# A nanobody interface with Helicobacter pylori beta-lactamase

The starting design was a 123-residue nanobody (VHH) that sat with all three CDR loops against a largely helical surface of beta-lactamase from Helicobacter pylori. All structures and binding outcomes here were computed, not measured.

Target sequence: MASQTPKELVDLGMLSYGKQDFSKARKYFERACNLNYGGGCGALGDLYDDGKGVEKNLTKAAYLYSKACELKESFGCGALAVLYINGQGVEKNLTKADQYISKACKLGDQEACEVLKEK

Starting nanobody: EVQLLESGGGEVQPGGSLRLSCAASGFTFHLADLSWYRQAPGKQREWVSVITGYGRIKYAESVKGRFTISRDNAKNTLYLQMSSLRAEDTAVYYCAKDPFPSWNYGEDSVDYWGQGTLVTVKP

The two are predicted to dock like this:
């Protein structure tokens, strides 16, 4: 196949996901994440979080969300914050959760911004 | 495939209580923003309450102090505890999920609806 952009890989992954071909979706998201595209890392993290196409692994989900957050994807920051709020795959840590909520807000997550206002 | 299945509706006297449940599947439950809406006969569907993935809870002014939203992430279930019910609470109640994943977790961005459960508060 011709060379594909990271966004095209994520789009193909989402198409495969919609057809419930989670193994194919995973491969597309992995390729996008290996190209340092945060959308690919976030989507791959979600597959591990929910155990679709892979064995559920909250520790790996947290790692992939962290990588997505470093790559400026607000979903990654927000998802990682939720894991810290709940102690899922990481030790519960509300201080770290607040740090990642702040990052998600700065990246355009309006709900994260509202959470910060209520403190 | 996203599925949202409401239950717990029924007839109740004024001042009574009901607990609605929404069994969810097909998405990462603990990350989702989940809402209750209701539609009275001949009226537009209206927002009732939301609980976000971050744990933020909001209520419509008309139900504050009477309704309590909650979620059980272990059971993938959203709840609405309704108390002090009034005739104007009579409606079909819908469980709703916002789009996933999104840069904007707005309450107006429902992408999946349940089939609804009827609550009737007798006059």
């Amino acid at each position: 196949m011709a060379s594909q952009t990271p966004k095209e890989l994520v789009d193909l992954g989402m198409l495969s996901y919609g057809k419930q071909d989670f193994s194919k979706a995973r491969k597309y998201f992995e390729r996008a994440c290996n190209l340092n595209y945060g959308g690919g890392c976030g989507a791959l993290g979600d597959l591990y979080d929910d155990g679709k196409g892979v064995e559920k692994n909250l520790t790996k989900a947290a790692y992939l969300y962290s990588k997505a957050c470093e790559l400026k994807e607000s979903f990654g920051c927000g998802a990682l914050a939720v894991l810290y709020i709940n102690g899922q795959g990481v030790e519960k840590n509300l201080t770290k959760a607040d740090q990642y909520i702040s990052k998600a807000c700065k990246l355009g997550d309006q709900e994260a911004c509202e959470v910060l206002k209520e403190k | 495939e996203v599925q949202l299945l409401e239950s717990g509706g029924g007839e109740v006297q004024p001042g009574g209580s009901l607990r609605l449940s929404c069994a969810a599947s097909g998405f990462t439950f603990h990350l989702a923003d989940l809402s209750w809406y209701r539609q009275a006969p001949g009226k537009q569907r209206e927002w009732v309450s939301v609980i976000t993935g971050y744990g933020r809870i909001k209520y419509a002014e008309s139900v504050k102090g009477r309704f309590t939203i909650s979620r059980d992430n272990a059971k993938n279930t959203l709840y609405l505890q309704m108390s002090s019910l009034r005739a104007e609470d009579t409606a079909v109640y819908y469980c709703a999920k916002d789009p996933f994943p999104s840069w904007n977790y707005g309450e107006d961005s429902v992408d999946y609806w349940g089939q609804g459960t009827l609550v009737t508060v007798k006059p």

Numbering is sequential along each chain and follows no antibody scheme. In CDR1, Thr28 and His30 hydrogen-bonded to target Asp46 and Asp49, respectively, while Leu31 rested on a hydrophobic patch. In CDR2, Tyr54 lay among target residues including Val82, Ile101 and Val115, with Thr52 and Arg56 meeting target Glu111. In CDR3, Phe100 and Pro101 leaned on target Phe75.

## The Gln110 edge and the surface around Val82

W103S replaced a CDR3 tryptophan that only grazed target Glu73, Phe75 and Gln110. The predicted binding outcome, compared with the starting design, was a large gain, and this variant became the current lead. Ser103 settled against Gln110. Removing a bulky ring that made little contact may have let the loop sit more comfortably.

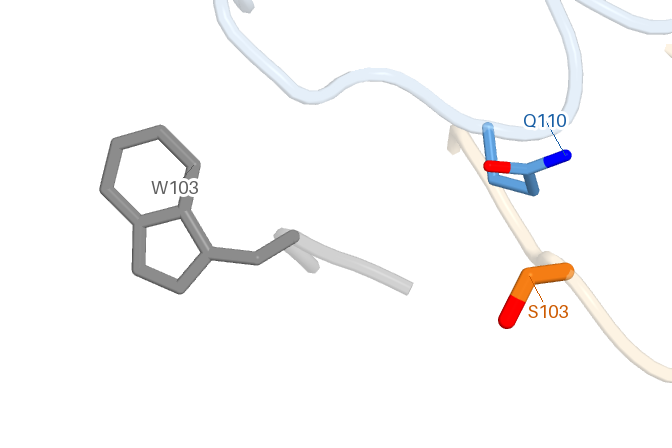
W103S beside target Gln110, with the old binder laid onto the new pose, the old side chain gray, the new one orange and the target residue blue. These views use one predicted model apiece and draw its polar contacts as dashes; only those that persist from model to model count as bonds in the text.

L31T changed the CDR1 leucine resting on target Phe75, Ala79 and Val82. Following this substitution, the complex showed severely impaired binding in the prediction, and the current lead kept Leu31. The variant could not be placed reliably on the target. A shorter, partly polar threonine probably covered this nonpolar patch poorly.

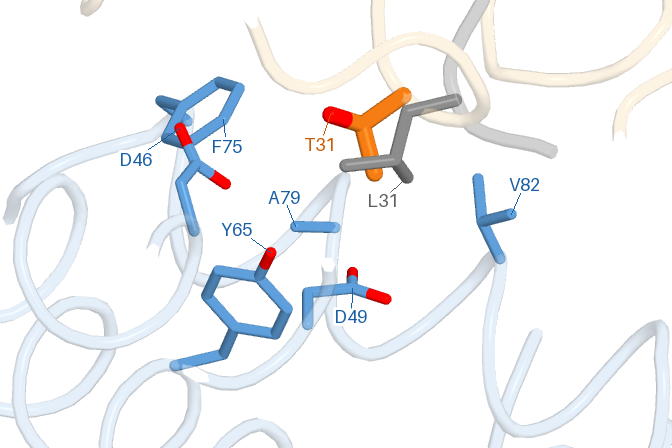
L31T with nearby target residues, including Phe75, Ala79 and Val82.

G53A added a methyl group to a CDR2 glycine that brushed target Val82. Against the target, this variant was predicted to perform better than the current lead, and Ala53 was carried forward. The alanine also only brushed Val82, so the contacts did not explain the gain. Reduced loop flexibility was one possibility.

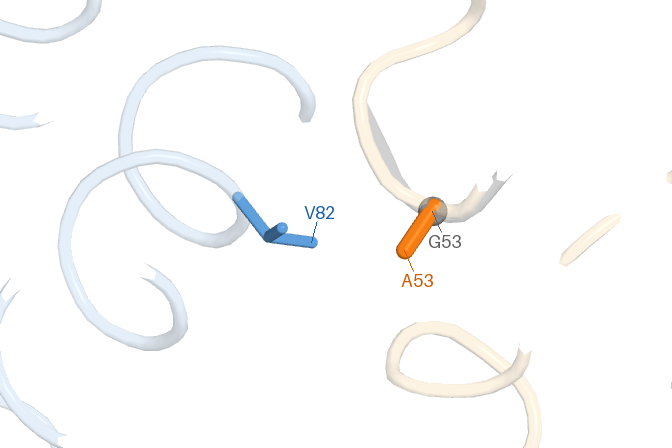
G53A beside target Val82.

H30Y enlarged the CDR1 histidine that hydrogen-bonded to target Asp49 and Gln88 and touched Val82. It left the nanobody a weaker predicted binder than the current lead and was not kept. Tyr30 retained the Asp49 bond and lay against target Val82, Leu83 and Gln88, but no longer hydrogen-bonded to Gln88. Binder Thr28 also switched its hydrogen bond from target Asp46 to Asp50 and lost touch with Asp49, suggesting that the larger ring disturbed the local polar network.

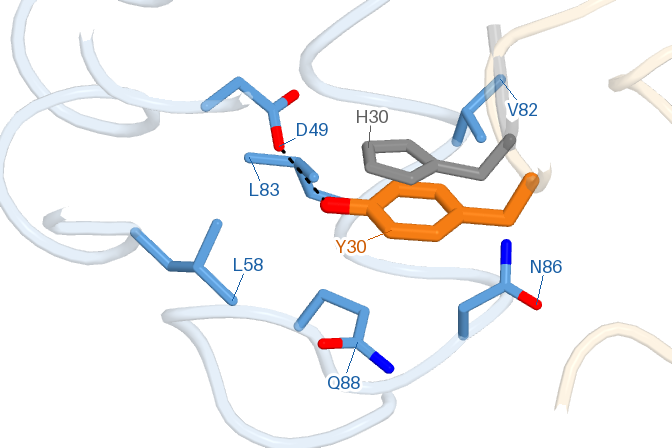
H30Y among target residues including Asp49, Val82, Leu83 and Gln88.

S103H put a histidine in place of the CDR3 serine touching target Gln110. Introducing it kept the predicted affinity about level with the current lead, which retained Ser103. His103 also rested on Gln110. The position apparently accepted a small or medium polar side chain more readily than the large tryptophan.

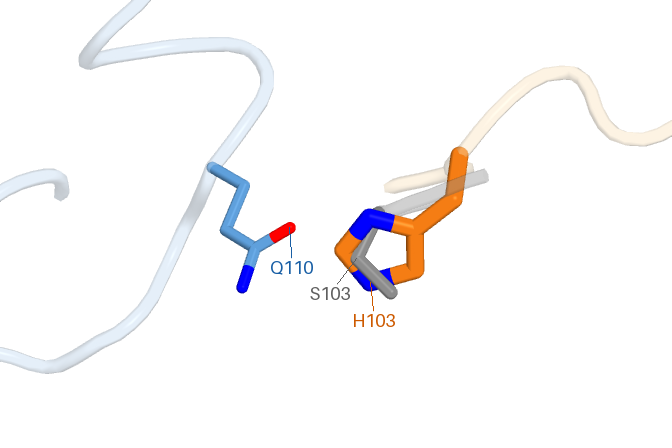
S103H beside target Gln110.

## The Asp109–Glu118 stretch and the CDR1 rim

T52I replaced the CDR2 threonine that lay against target Glu111 and hydrogen-bonded to it. Relative to the current lead, the computed binding outcome was a large loss, so Thr52 stayed. No dependable pose emerged. Isoleucine lacks a hydroxyl and would probably have pressed extra nonpolar bulk against the charged glutamate.

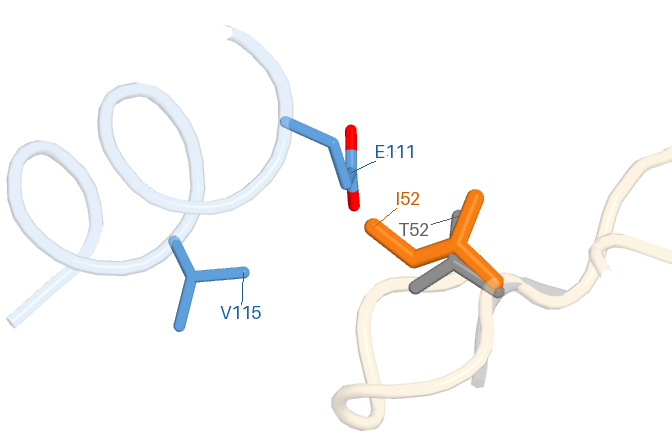
T52I near target Glu111 and Val115, with the variant laid onto the earlier design's pose.

Y54F removed the hydroxyl from the CDR2 tyrosine, which hydrogen-bonded to target Asp109 and nestled among Gly78, Val82, Ile101, Glu111, Ala112 and Val115. After the substitution, the modelled complex showed impaired binding, and the current lead was unchanged. Phe54 preserved the other contacts but no longer reached Asp109, suggesting that the hydroxyl's bond added to what the ring provided.

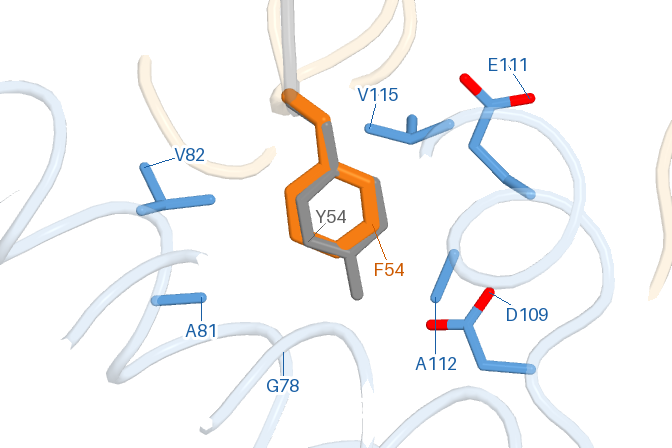
Y54F among target residues including Val82, Asp109, Ala112 and Val115.

Y105A trimmed a CDR3 tyrosine that hydrogen-bonded to target Glu111. The variant was predicted to perform about on par with the current lead and was not adopted. Ala105 made no persistent target contact. The lost bond seemed dispensable, perhaps because binder Thr52 and Arg56 also offered partners for Glu111.

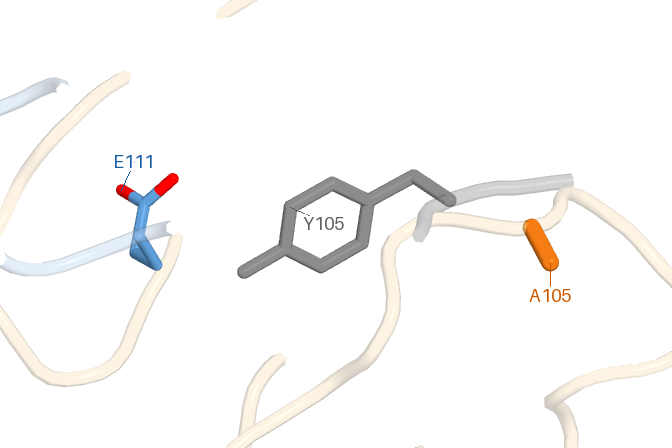
Y105A beside target Glu111.

G26D added an acidic side chain to a CDR1 glycine that made a backbone hydrogen bond with target Lys52. It left the nanobody about as good a predicted binder as the current lead, which kept Gly26. Asp26 only skimmed target Asp50 and Lys52. No salt bridge replaced the backbone bond, so this position probably contributed little either way.

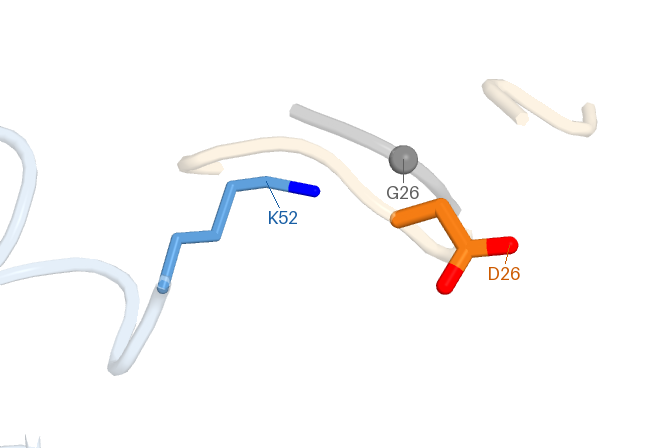
G26D beside target Lys52.

R56E reversed the charge of the CDR2 arginine that formed salt bridges with target Glu111 and Glu118 and lay along Glu114 and Val115. Introducing it sharply lowered the predicted affinity relative to the current lead, and it was dropped. The variant's position on the target was uncertain. Repulsion between the new carboxylate and the target's glutamates was the likely cause.

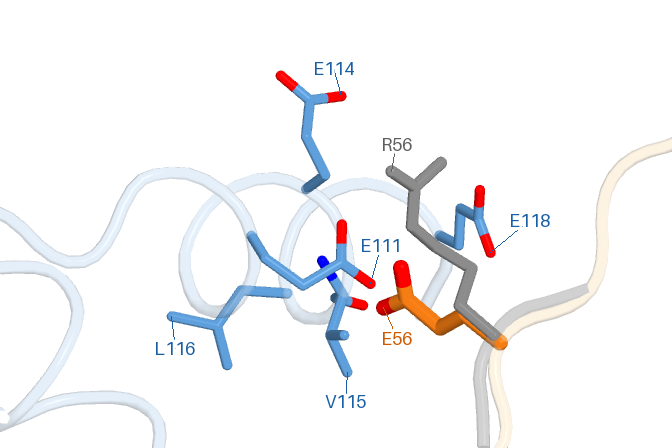
R56E near target Glu111, Glu114, Val115 and Glu118, with the variant laid onto the earlier design's pose.

R56N exchanged the same salt-bridging arginine for a shorter, neutral asparagine. The predicted binding outcome against the current lead was a wash, and Arg56 stayed. Asn56 touched only target Val115, and contacts shifted elsewhere. Binder Lys58 gained a salt bridge with target Glu114, and binder Ser102 a backbone hydrogen bond with target Glu111. Meanwhile, binder Asp33 approached the like-charged Glu111, binder Thr52 lost its bond to that glutamate, and binder Phe100 left target Phe75. These changes may have balanced out. Avoiding a negative charge at position 56 appeared to matter more than keeping a positive one.

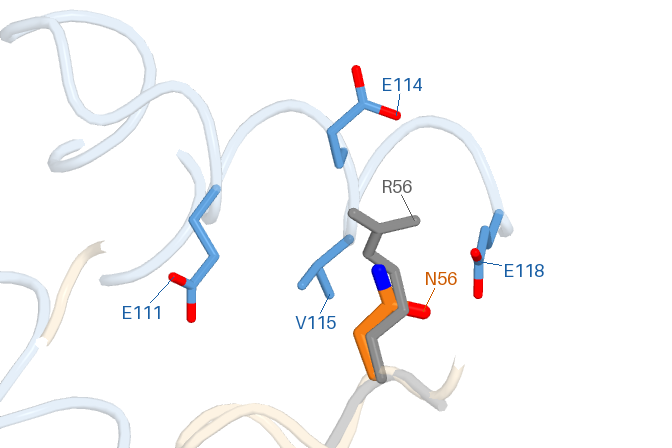
R56N with target Glu111, Glu114, Val115 and Glu118.

## The Asp49–Gln88 site, the CDR3 base and the aromatic contacts

H30S shortened the CDR1 histidine that bridged target Asp49 and Gln88 and touched Val82. Following this substitution, the complex showed much poorer predicted binding than the current lead, so His30 remained. Ser30 kept only the Gln88 hydrogen bond, and binder Thr28 lost its bond to target Asp46. Serine was probably too short to span the site. Like tyrosine, it preserved only part of the histidine's bonding pattern.

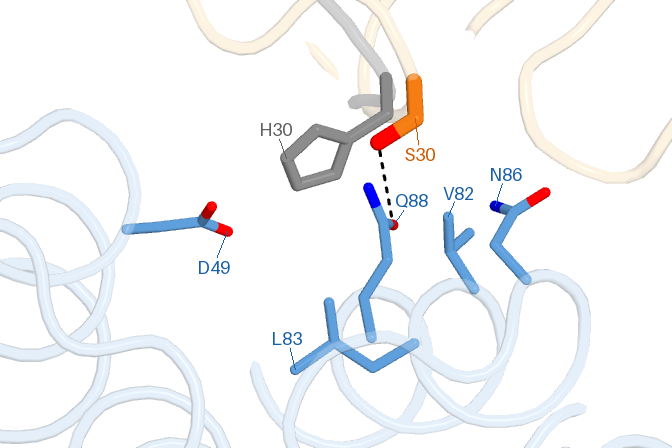
H30S among target residues including Asp49, Val82 and Gln88.

D98F replaced an aspartate near the base of CDR3 that had no lasting contact with the target. The variant was predicted to outperform the current lead and took its place. Phe98 had no lasting contact either, so direct interactions did not account for the gain. It may have supported the loop's shape, or helped by removing a negative charge from a binder facing an acidic surface.

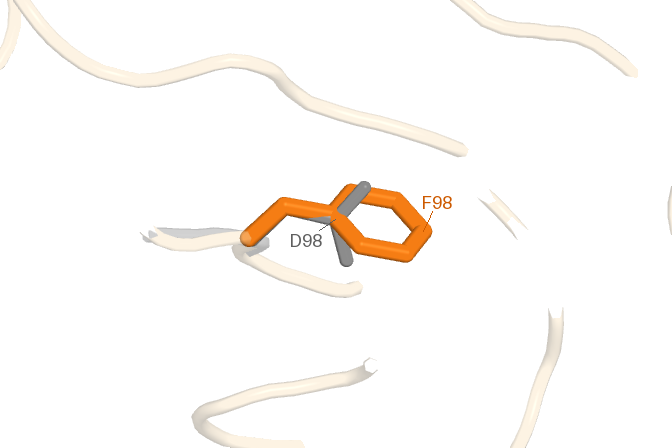
D98F, with no target residue close enough to be drawn.

Y54D put an aspartate in place of the CDR2 tyrosine that bonded to target Asp109 and filled the space around Val82, Ile101, Ala112 and Val115. It left the nanobody a far weaker predicted binder than the current lead and was discarded. No trustworthy placement was found. Aspartate probably gave up the ring's nonpolar contacts while bringing negative charge near target Asp109 and Glu111, consistent with a heavier penalty than phenylalanine incurred.

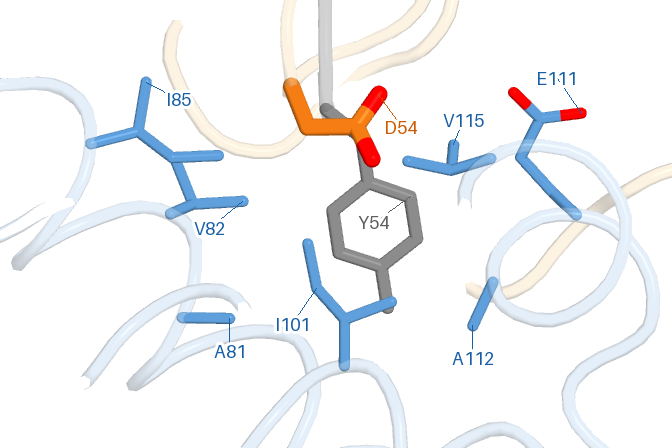
Y54D near target Val82, Ile101, Glu111 and Val115, with the variant laid onto the earlier design's pose.

F100Y added a hydroxyl to the CDR3 phenylalanine covering target Phe75, Gly78, Ala79 and Val82. Introducing it lowered the expected affinity, and the current lead kept Phe100. Tyr100 touched only Phe75, and binder Pro101 lost contact with target Asp109. The hydroxyl was probably hard to accommodate on this nonpolar surface and displaced the ring.

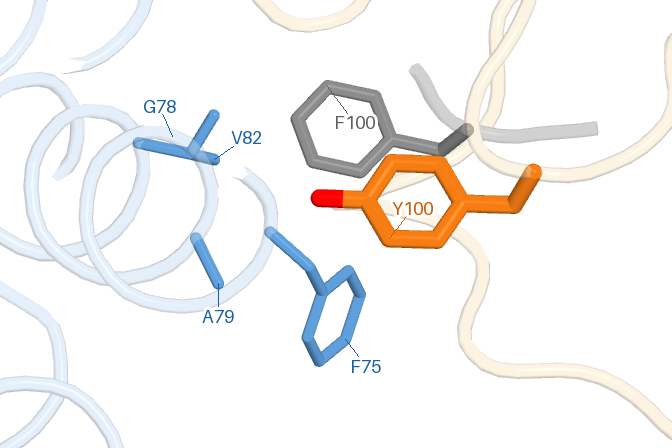
F100Y with target Phe75, Gly78, Ala79 and Val82.

## The whole interface

The best design overall carried W103S, G53A and D98F. It ranked far above the starting design, and its interface was predicted with confidence.

Final nanobody: EVQLLESGGGEVQPGGSLRLSCAASGFTFHLADLSWYRQAPGKQREWVSVITAYGRIKYAESVKGRFTISRDNAKNTLYLQMSSLRAEDTAVYYCAKFPFPSSNYGEDSVDYWGQGTLVTVKP

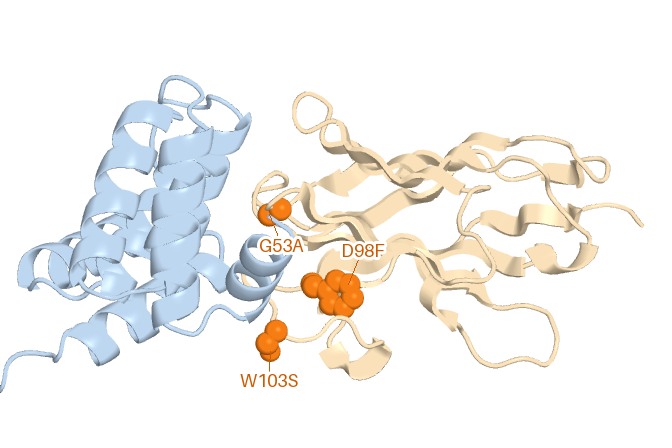
The final complex, with the target pale blue, the binder pale orange and the side chains changed by W103S, G53A and D98F as orange spheres.

The predictions favored a binder that covered the target's Phe75–Ala79–Val82 patch with nonpolar Leu31 and Phe100, and used Tyr54 both for its ring and for its hydrogen bond to target Asp109. Around this core, they preferred well-fitted polar side chains: His30 spanning target Asp49 and Gln88, and Thr52 offering a hydroxyl to target Glu111. They also favored Ala53 and Phe98, despite little or no direct contact, and tolerated aspartate at binder position 26 and alanine at 105.

Binder position 56 accepted arginine or asparagine, and position 103 serine or histidine. The predictions weighed against tryptophan at 103, added polarity at 31 or 100, substitutions that removed the hydrogen bonds of 30, 52 or 54, and acidic side chains at 54 or 56, where the binder faced the target's own carboxylates.